Scientist: The target is a YcfA-like protein: MGSKYPVLTPEEIIKLLEKFGFEKVSQKGSHVKYKKIGNPSRIVIIPMHKEIAKGTFKSILEQASIKLDDFLAQL

The starting design is an 87-residue minibinder: MSKEELIKELKRYIKEIEKAKNFKEAKNTIKEGAQFAIENLPEWADWFELTATGKALKFYDDEKEKELYRKFVLPLLKDALKDVENQ

Predicted starting complex, target first:
């Protein structure tokens, strides 16, 4: 398993985000918003495309304030 | 700003982004369109701030994903336009 970003579906990313405490709060067209209540609260926007591109995945991790290694440990 | 002006500006940003060959050509228009939405469409502000401002824009330069902005930002702008049109 390399340190590179995997190609994941939005459903796979969402399942992992839910393990970090994120819940769906809204949807606008082809995008869904997930939120983790906290201090500060975190908001992540996920495009519901068939595959999540590497750049989009990086953006999601930054929005969530989750390190790649921590995220992948929950696979 | 009036509803008609909002629609006109959103359509302009969308057309310019659609005409772009790559992210380099689209980048400034994406930034401007996102800022326009943040300032004029309050219910959309965090959607655009998280996906299409300076922090997010660095991810669109990914060599393997040259069309990423078309899959992520362009549909978001189109959804915002549709939302305004339905108000």
């Amino acid at each position: 398993m390399g340190s590179k970003y995997p190609v994941l579906t939005p459903e796979e990313i969402i399942k992992l985000l839910e393990k970090f405490g994120f819940e769906k709060v809204s949807q606008k067209g082809s995008h869904v918003k997930y939120k983790k209540i906290g201090n500060p609260s975190r908001i992540v926007i996920i495009p519901m495309h068939k595959e999540i591109a590497k750049g989009t995945f990086k953006s999601i991790l930054e929005q969530a304030s989750i390190k790649l290694d921590d995220f992948l440990a929950q696979l | 700003m009036s509803k008609e002006e909002l629609i006109k500006e959103l359509k302009r940003y969308i057309k310019e982004i659609e005409k772009a060959k790559n992210f380099k050509e689209a980048k400034n228009t994406i930034k401007e369109g996102a800022q326009f939405a943040i300032e004029n469409l309050p219910e959309w502000a965090d959607w655009f701030e998280l996906t299409a401002t300076g922090k997010a824009l660095k991810f669109y330069d990914d060599e393997k994903e040259k069309e990423l902005y078309r899959k992520f930002v362009l549909p978001l702008l189109k959804d915002a336009l549709k939302d305004v049109e339905n108000q």

How does it sit?

Colleague: All structures and binding outcomes here are computed, not measured. On binder helix 3, W47 lies across the target's strands, L50 and T51 meet target I45, and D46 pairs with target K33. On helix 4, F59 rests against a target helix, while helix 5 runs past target S30, H31 and P47.

Scientist: Binder L76 touches target H31. Could L76T give a tighter predicted hold?

Colleague: No, a looser hold is predicted. No reliable pose emerges, but threonine may be too short and polar to cover the histidine ring.

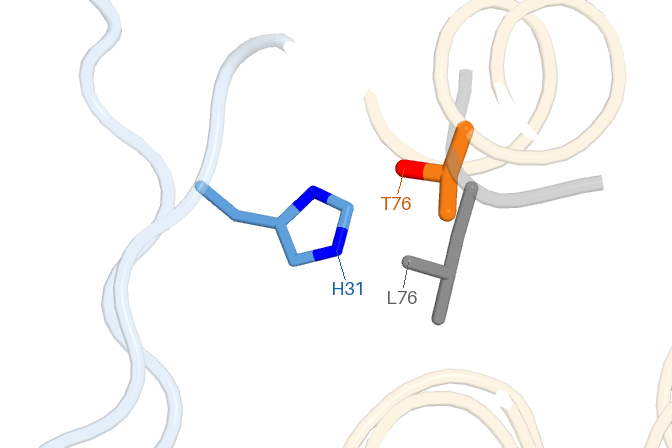
L76T beside target H31, with the old side chain gray, the new one orange and target residues blue. In every panel, a dashed line is a polar contact in that particular model; a bond that most other predictions lack is treated as absent in the text.

Scientist: Binder W44 touches target K28, and W47 spans target S26 to K28, H31 to K33, and I45. Is W44Y+W47Q expected to bind better?

Colleague: No, far worse, and its placement is uncertain. Losing the broad ring at 47 could be costly, though neither mutation is isolated.

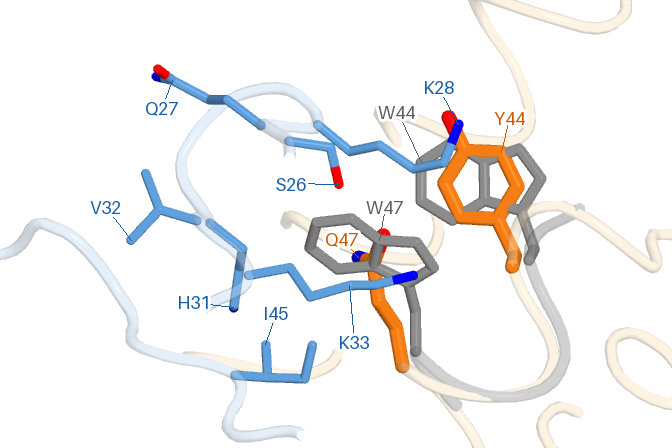
W44Y+W47Q laid onto the earlier pose, around target K28, H31, K33 and I45.

Scientist: Binder K58 forms a salt bridge with target E62. Would K58R be worth keeping?

Colleague: Not especially; predicted binding barely changes. Arginine preserves the charge and the bridge, which probably explains it, although binder D61 also gains a bridge to target K58.

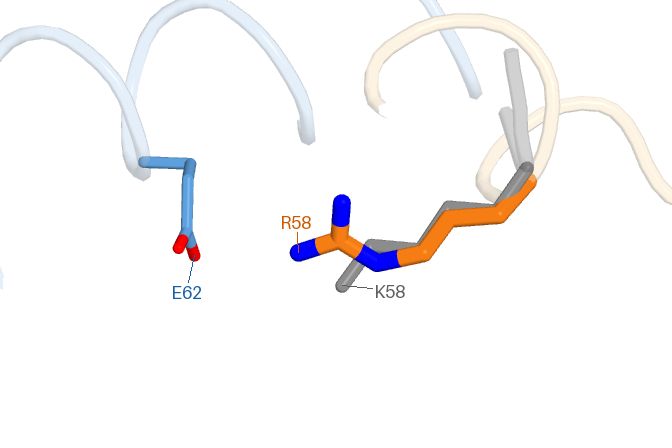
Binder K58R beside target E62.

Scientist: Binder F59 rests on target G55, K58, S59 and E62, and binder D79 hydrogen-bonds to the backbone of target S30. Does F59E+D79R tighten or loosen modelled binding?

Colleague: It loosens it greatly, by the look of the prediction, leaving no dependable pose. Replacing a packed ring with a charge, reversing the charge at 79, or both could be responsible.

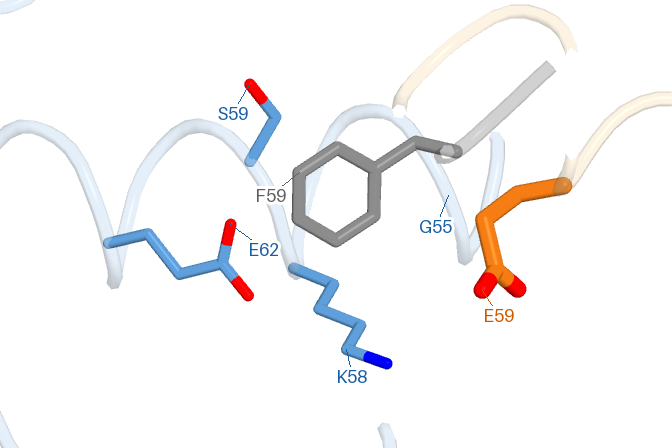
F59E with target G55, K58, S59 and E62.

Scientist: Binder E43 only grazes target K28. Is E43Y predicted to be a stronger binder than the parent, or a weaker one?

Colleague: Neither; it comes out equivalent. Tyrosine also just brushes that lysine, and contacts gained elsewhere bring no evident benefit.

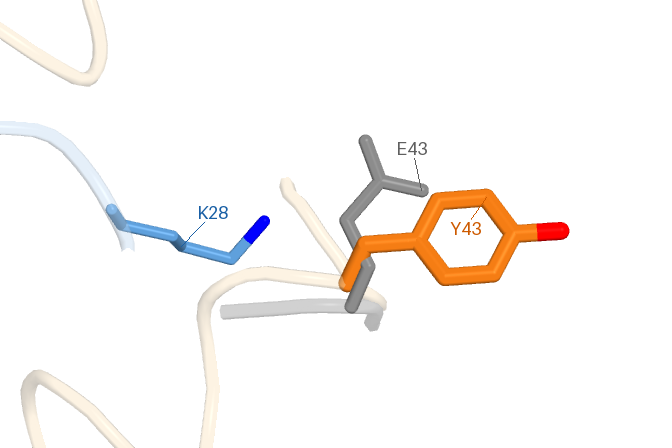
E43Y beside target K28.

Scientist: Binder F72 touches target P47 and T56, with a backbone hydrogen bond to target H31. Is F72Y a weaker or stronger partner in the predictions?

Colleague: Stronger, it appears, so it becomes the parent. The ring sits among target P47, H49, A53 and T56, and the residue hydrogen-bonds to the backbone of target E51 and A53. The added hydroxyl probably anchors a ring that already fits.

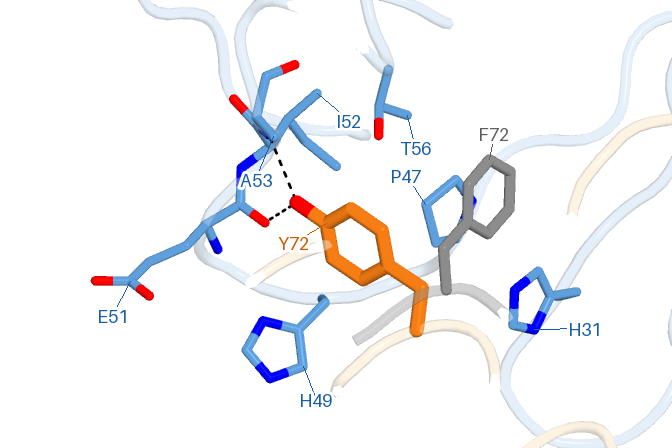
F72Y among target P47, H49, E51, A53 and T56.

Scientist: Binder W47 covers the target's strands, and P75 skims target S30. Could W47Y+P75S tighten the modelled hold?

Colleague: Yes, a far tighter hold is predicted, and both carry forward. Y47 still covers target K28, H31, K33 and I45 and hydrogen-bonds to target S26, while S75 bonds to target S30. Binder E43 now pairs with target K28 too. Either new hydroxyl may help by finding a polar partner.

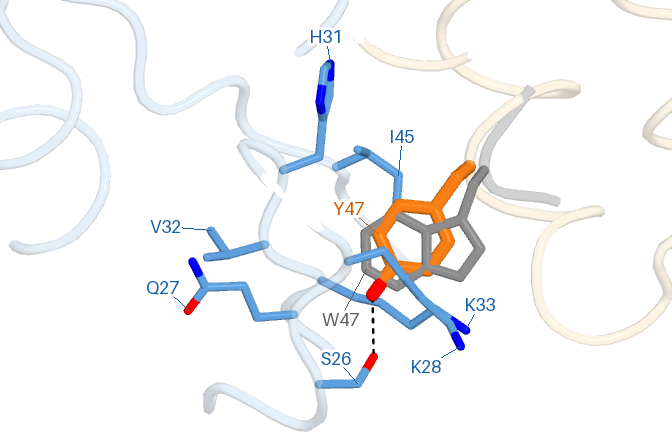
W47Y with target S26, K28, H31, K33 and I45.

Scientist: Binder E43 and K58 form salt bridges with target K28 and E62, respectively. Does the E43D+K58S design bind better in the predictions?

Colleague: No, worse. The shorter aspartate hardly reaches target K28, and serine finds no lasting contact. Binder K55 takes over target E62, apparently without making up for both lost bridges.

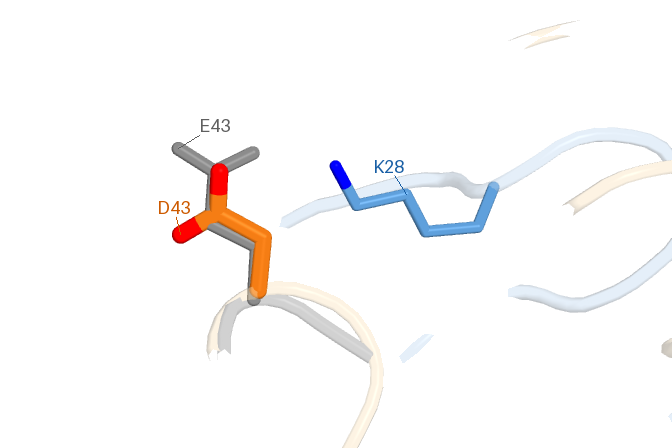
E43D beside target K28.

Scientist: Binder Y60, in a loop, touches target A53, G55 and T56 and hydrogen-bonds to that threonine. Would Y60F be worth adopting?

Colleague: Not especially; computed binding hardly moves, so tyrosine stays. Phenylalanine still covers target G55 and T56, suggesting that the ring matters more than the hydrogen bonds.

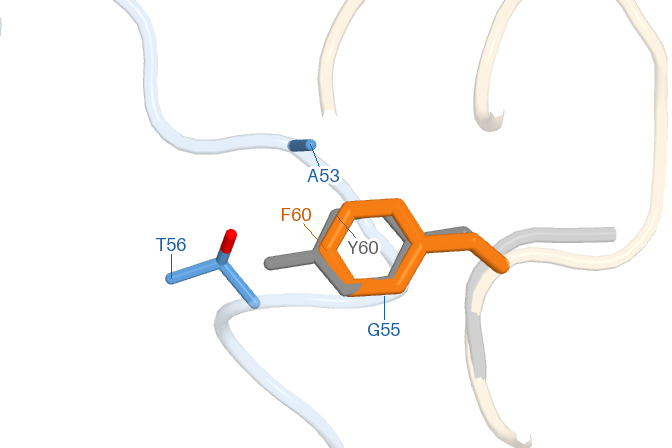
Y60F with target A53, G55 and T56.

Scientist: Binder T51 meets target I45, and L68 meets target E51 and A53. With T51S+L68K, is predicted binding tightened or loosened?

Colleague: Tightened, by the look of it, and this design becomes the parent. S51 scarcely reaches target I45, and K68 keeps only target A53. Binder K58 loses its bridge, but Y72 settles against target H31, P47 and T56. The benefit may lie in that repacking, since the mutated residues' own contacts don't explain it.

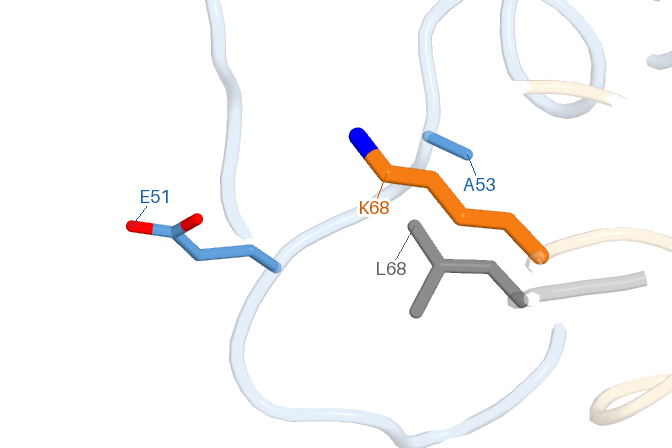
L68K beside target E51 and A53.

Scientist: Binder E65 touches target K54 and hydrogen-bonds to the backbone of target G55, while D83 pairs with target K28. Is E65V+D83Q modelled as stronger than the parent, or weaker?

Colleague: Much weaker. V65 merely brushes target A53, as Q83 does target K28. Removing two acids near target lysines probably hurts, though their shares can't be separated.

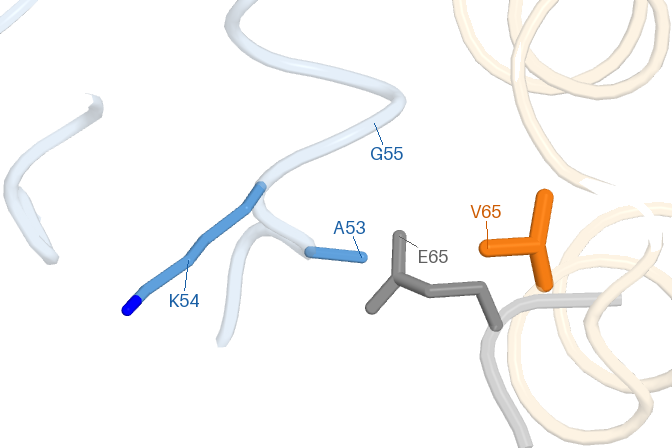
E65V with target A53, K54 and G55.

Scientist: Binder E43 pairs with target K28, and F59 lies on the target helix. Is E43Q+F59E expected to be a weaker or stronger partner?

Colleague: Far weaker, it appears. Q43 touches target K28 without a salt bridge. E59 pairs with target K58 but sits near target E62, and binder D61 loses both its bridges. Repulsion between the glutamates may compound the lost packing and charge pairs.

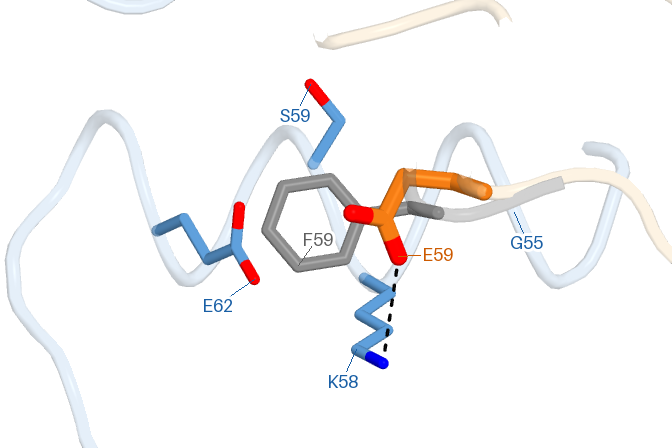
F59E among target G55, K58, S59 and E62.

Scientist: Binder F59 touches target G55, K58, S59 and E62. Could F59I give a tighter predicted hold?

Colleague: No, a much looser one. Isoleucine reaches the same four residues, although binder Y72 slips off target T56. The contacts say little about why; perhaps a flat ring fits this helix better than a branched chain.

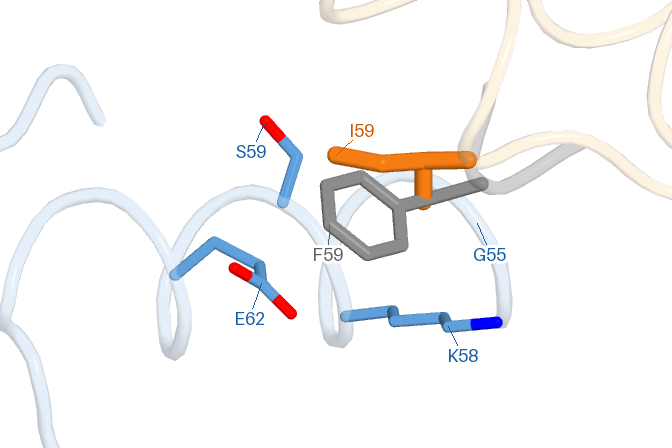
F59I with target G55, K58, S59 and E62.

Scientist: Binder Y60 now covers target G55 and T56, hydrogen-bonding to the latter. Is binding computed to be better with Y60H?

Colleague: No, far worse. Histidine keeps the hydrogen bonds but loses the packing against target T56, and binder D61's bridges disappear. Since phenylalanine is tolerated, this position seems to need a larger, less polar ring.

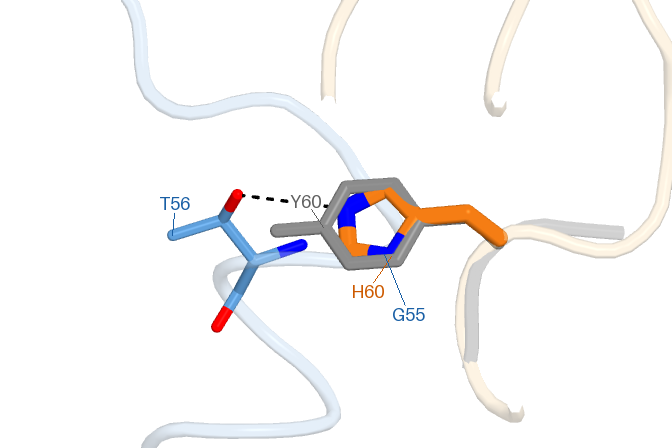
Y60H beside target G55 and T56.

Scientist: In the same binder loop, D61 bridges target K54 and K58, while K68 on helix 5 touches target A53. Would D61N+K68I be worth keeping?

Colleague: No, predicted binding declines. I68 still meets target A53, but neutral N61 only grazes target K58. The lost charge pairs are a plausible cause, though K68I may contribute.

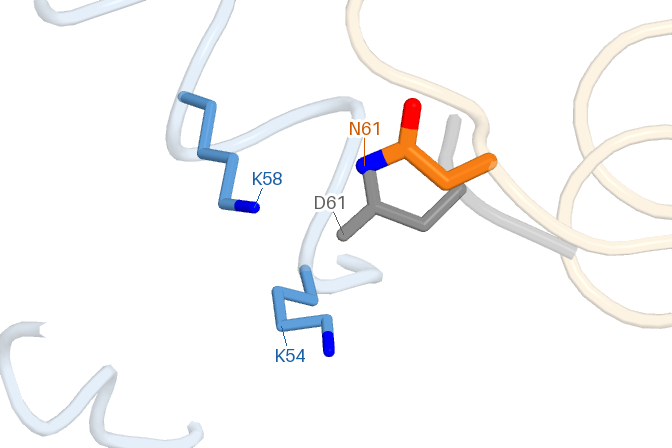
D61N beside target K54 and K58.

Scientist: Binder E65 contacts target K54 and the backbone of target G55. Does E65Y tighten or loosen modelled binding?

Colleague: It loosens it sharply, by the look of the prediction. Tyrosine still touches target K54, but the backbone hydrogen bond goes, along with binder D61's bridges. Glutamate may help hold this charged patch together.

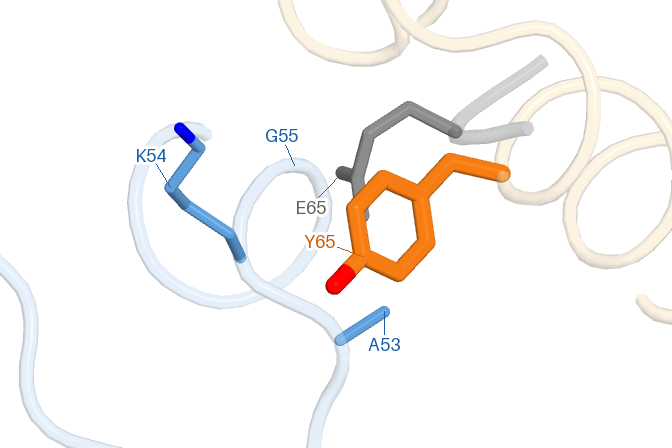
E65Y with target A53, K54 and G55.

Scientist: Binder D61 pairs with target K54 and K58. Which describes D61Y in the predictions, a stronger binder than the parent or a weaker one?

Colleague: A much weaker one. Tyrosine makes no persistent contact with the target. Together with the asparagine design, this suggests that the two lysines favor a negative charge here.

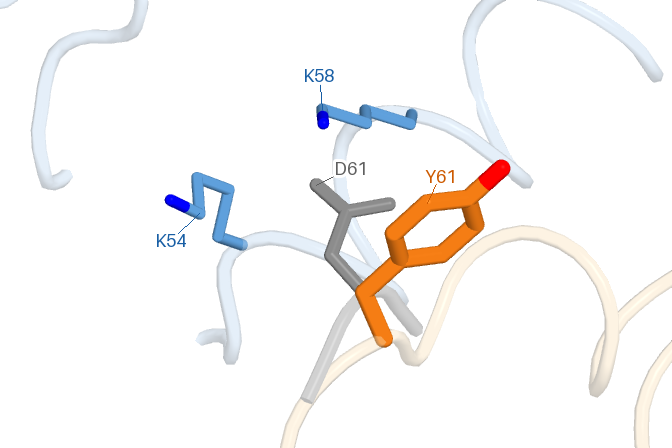
D61Y beside target K54 and K58.

Scientist: Binder D46 lies against target K33 in a salt bridge. Is D46F a weaker or stronger predicted partner?

Colleague: Far weaker, it appears. The ring meets target I43 instead, and that hydrophobic contact seemingly cannot replace the charge pair.

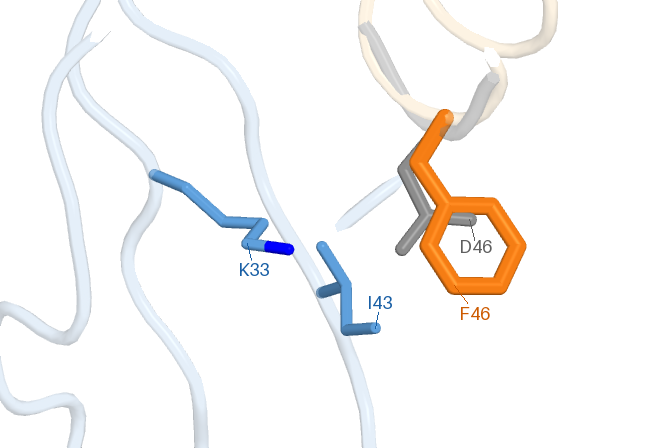
D46F with target K33 and I43.

Scientist: Binder E43 pairs with target K28, while D79 touches target G29 and hydrogen-bonds to target S30 and H31. Could E43Y+D79I tighten the computed hold?

Colleague: No, a far looser hold is predicted, with no trustworthy pose. Isoleucine's side chain cannot make those hydrogen bonds, which may matter. E43Y alone is neutral in the starting design, but there it has no salt bridge to lose, so both mutations remain suspect.

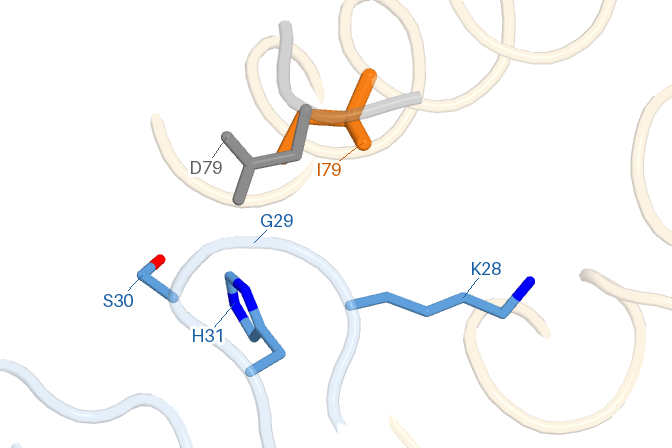
D79I with target K28, G29, S30 and H31.

Scientist: Which design comes out best overall?

Colleague: The one carrying W47Y+T51S+L68K+F72Y+P75S, which has a confidently modelled interface and is predicted to bind far better than the start: MSKEELIKELKRYIKEIEKAKNFKEAKNTIKEGAQFAIENLPEWADYFELSATGKALKFYDDEKEKEKYRKYVLSLLKDALKDVENQ

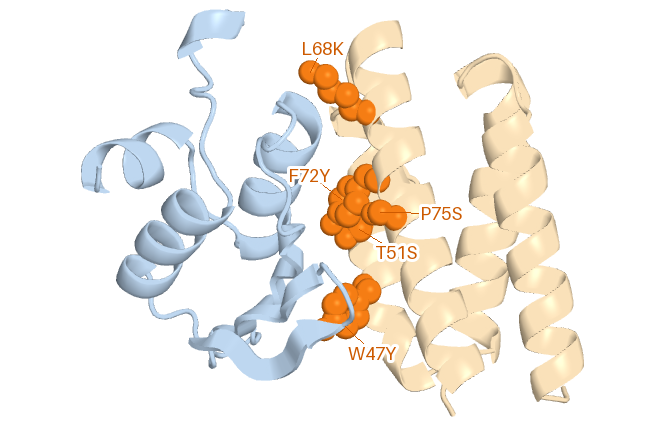
The final complex, with the target pale blue, the binder pale orange and side chains that differ from the start as orange spheres.

Scientist: What does this target want from a binder?

Colleague: The predictions favor aromatic packing surrounded by acids. On the binder, that means tyrosine at 47 over the target's strands, phenylalanine at 59 and tyrosine or phenylalanine at 60 against its helix, and tyrosine at 72. Binder L50 covers target I43 and I45, while binder S75, L76 and D79 gather around target H31. The support for Y47 with S75, and for S51 with K68, comes only in pairs.

They also favor acids facing the target's lysines: binder D46 for target K33, binder D61 and E65 around target K54 and K58, and, less certainly, binder E43 and D83 for target K28. They argue against trading those acids for neutral side chains, shrinking binder L76 to threonine, or putting isoleucine at 59 or histidine at 60, even when many of the same contacts survive.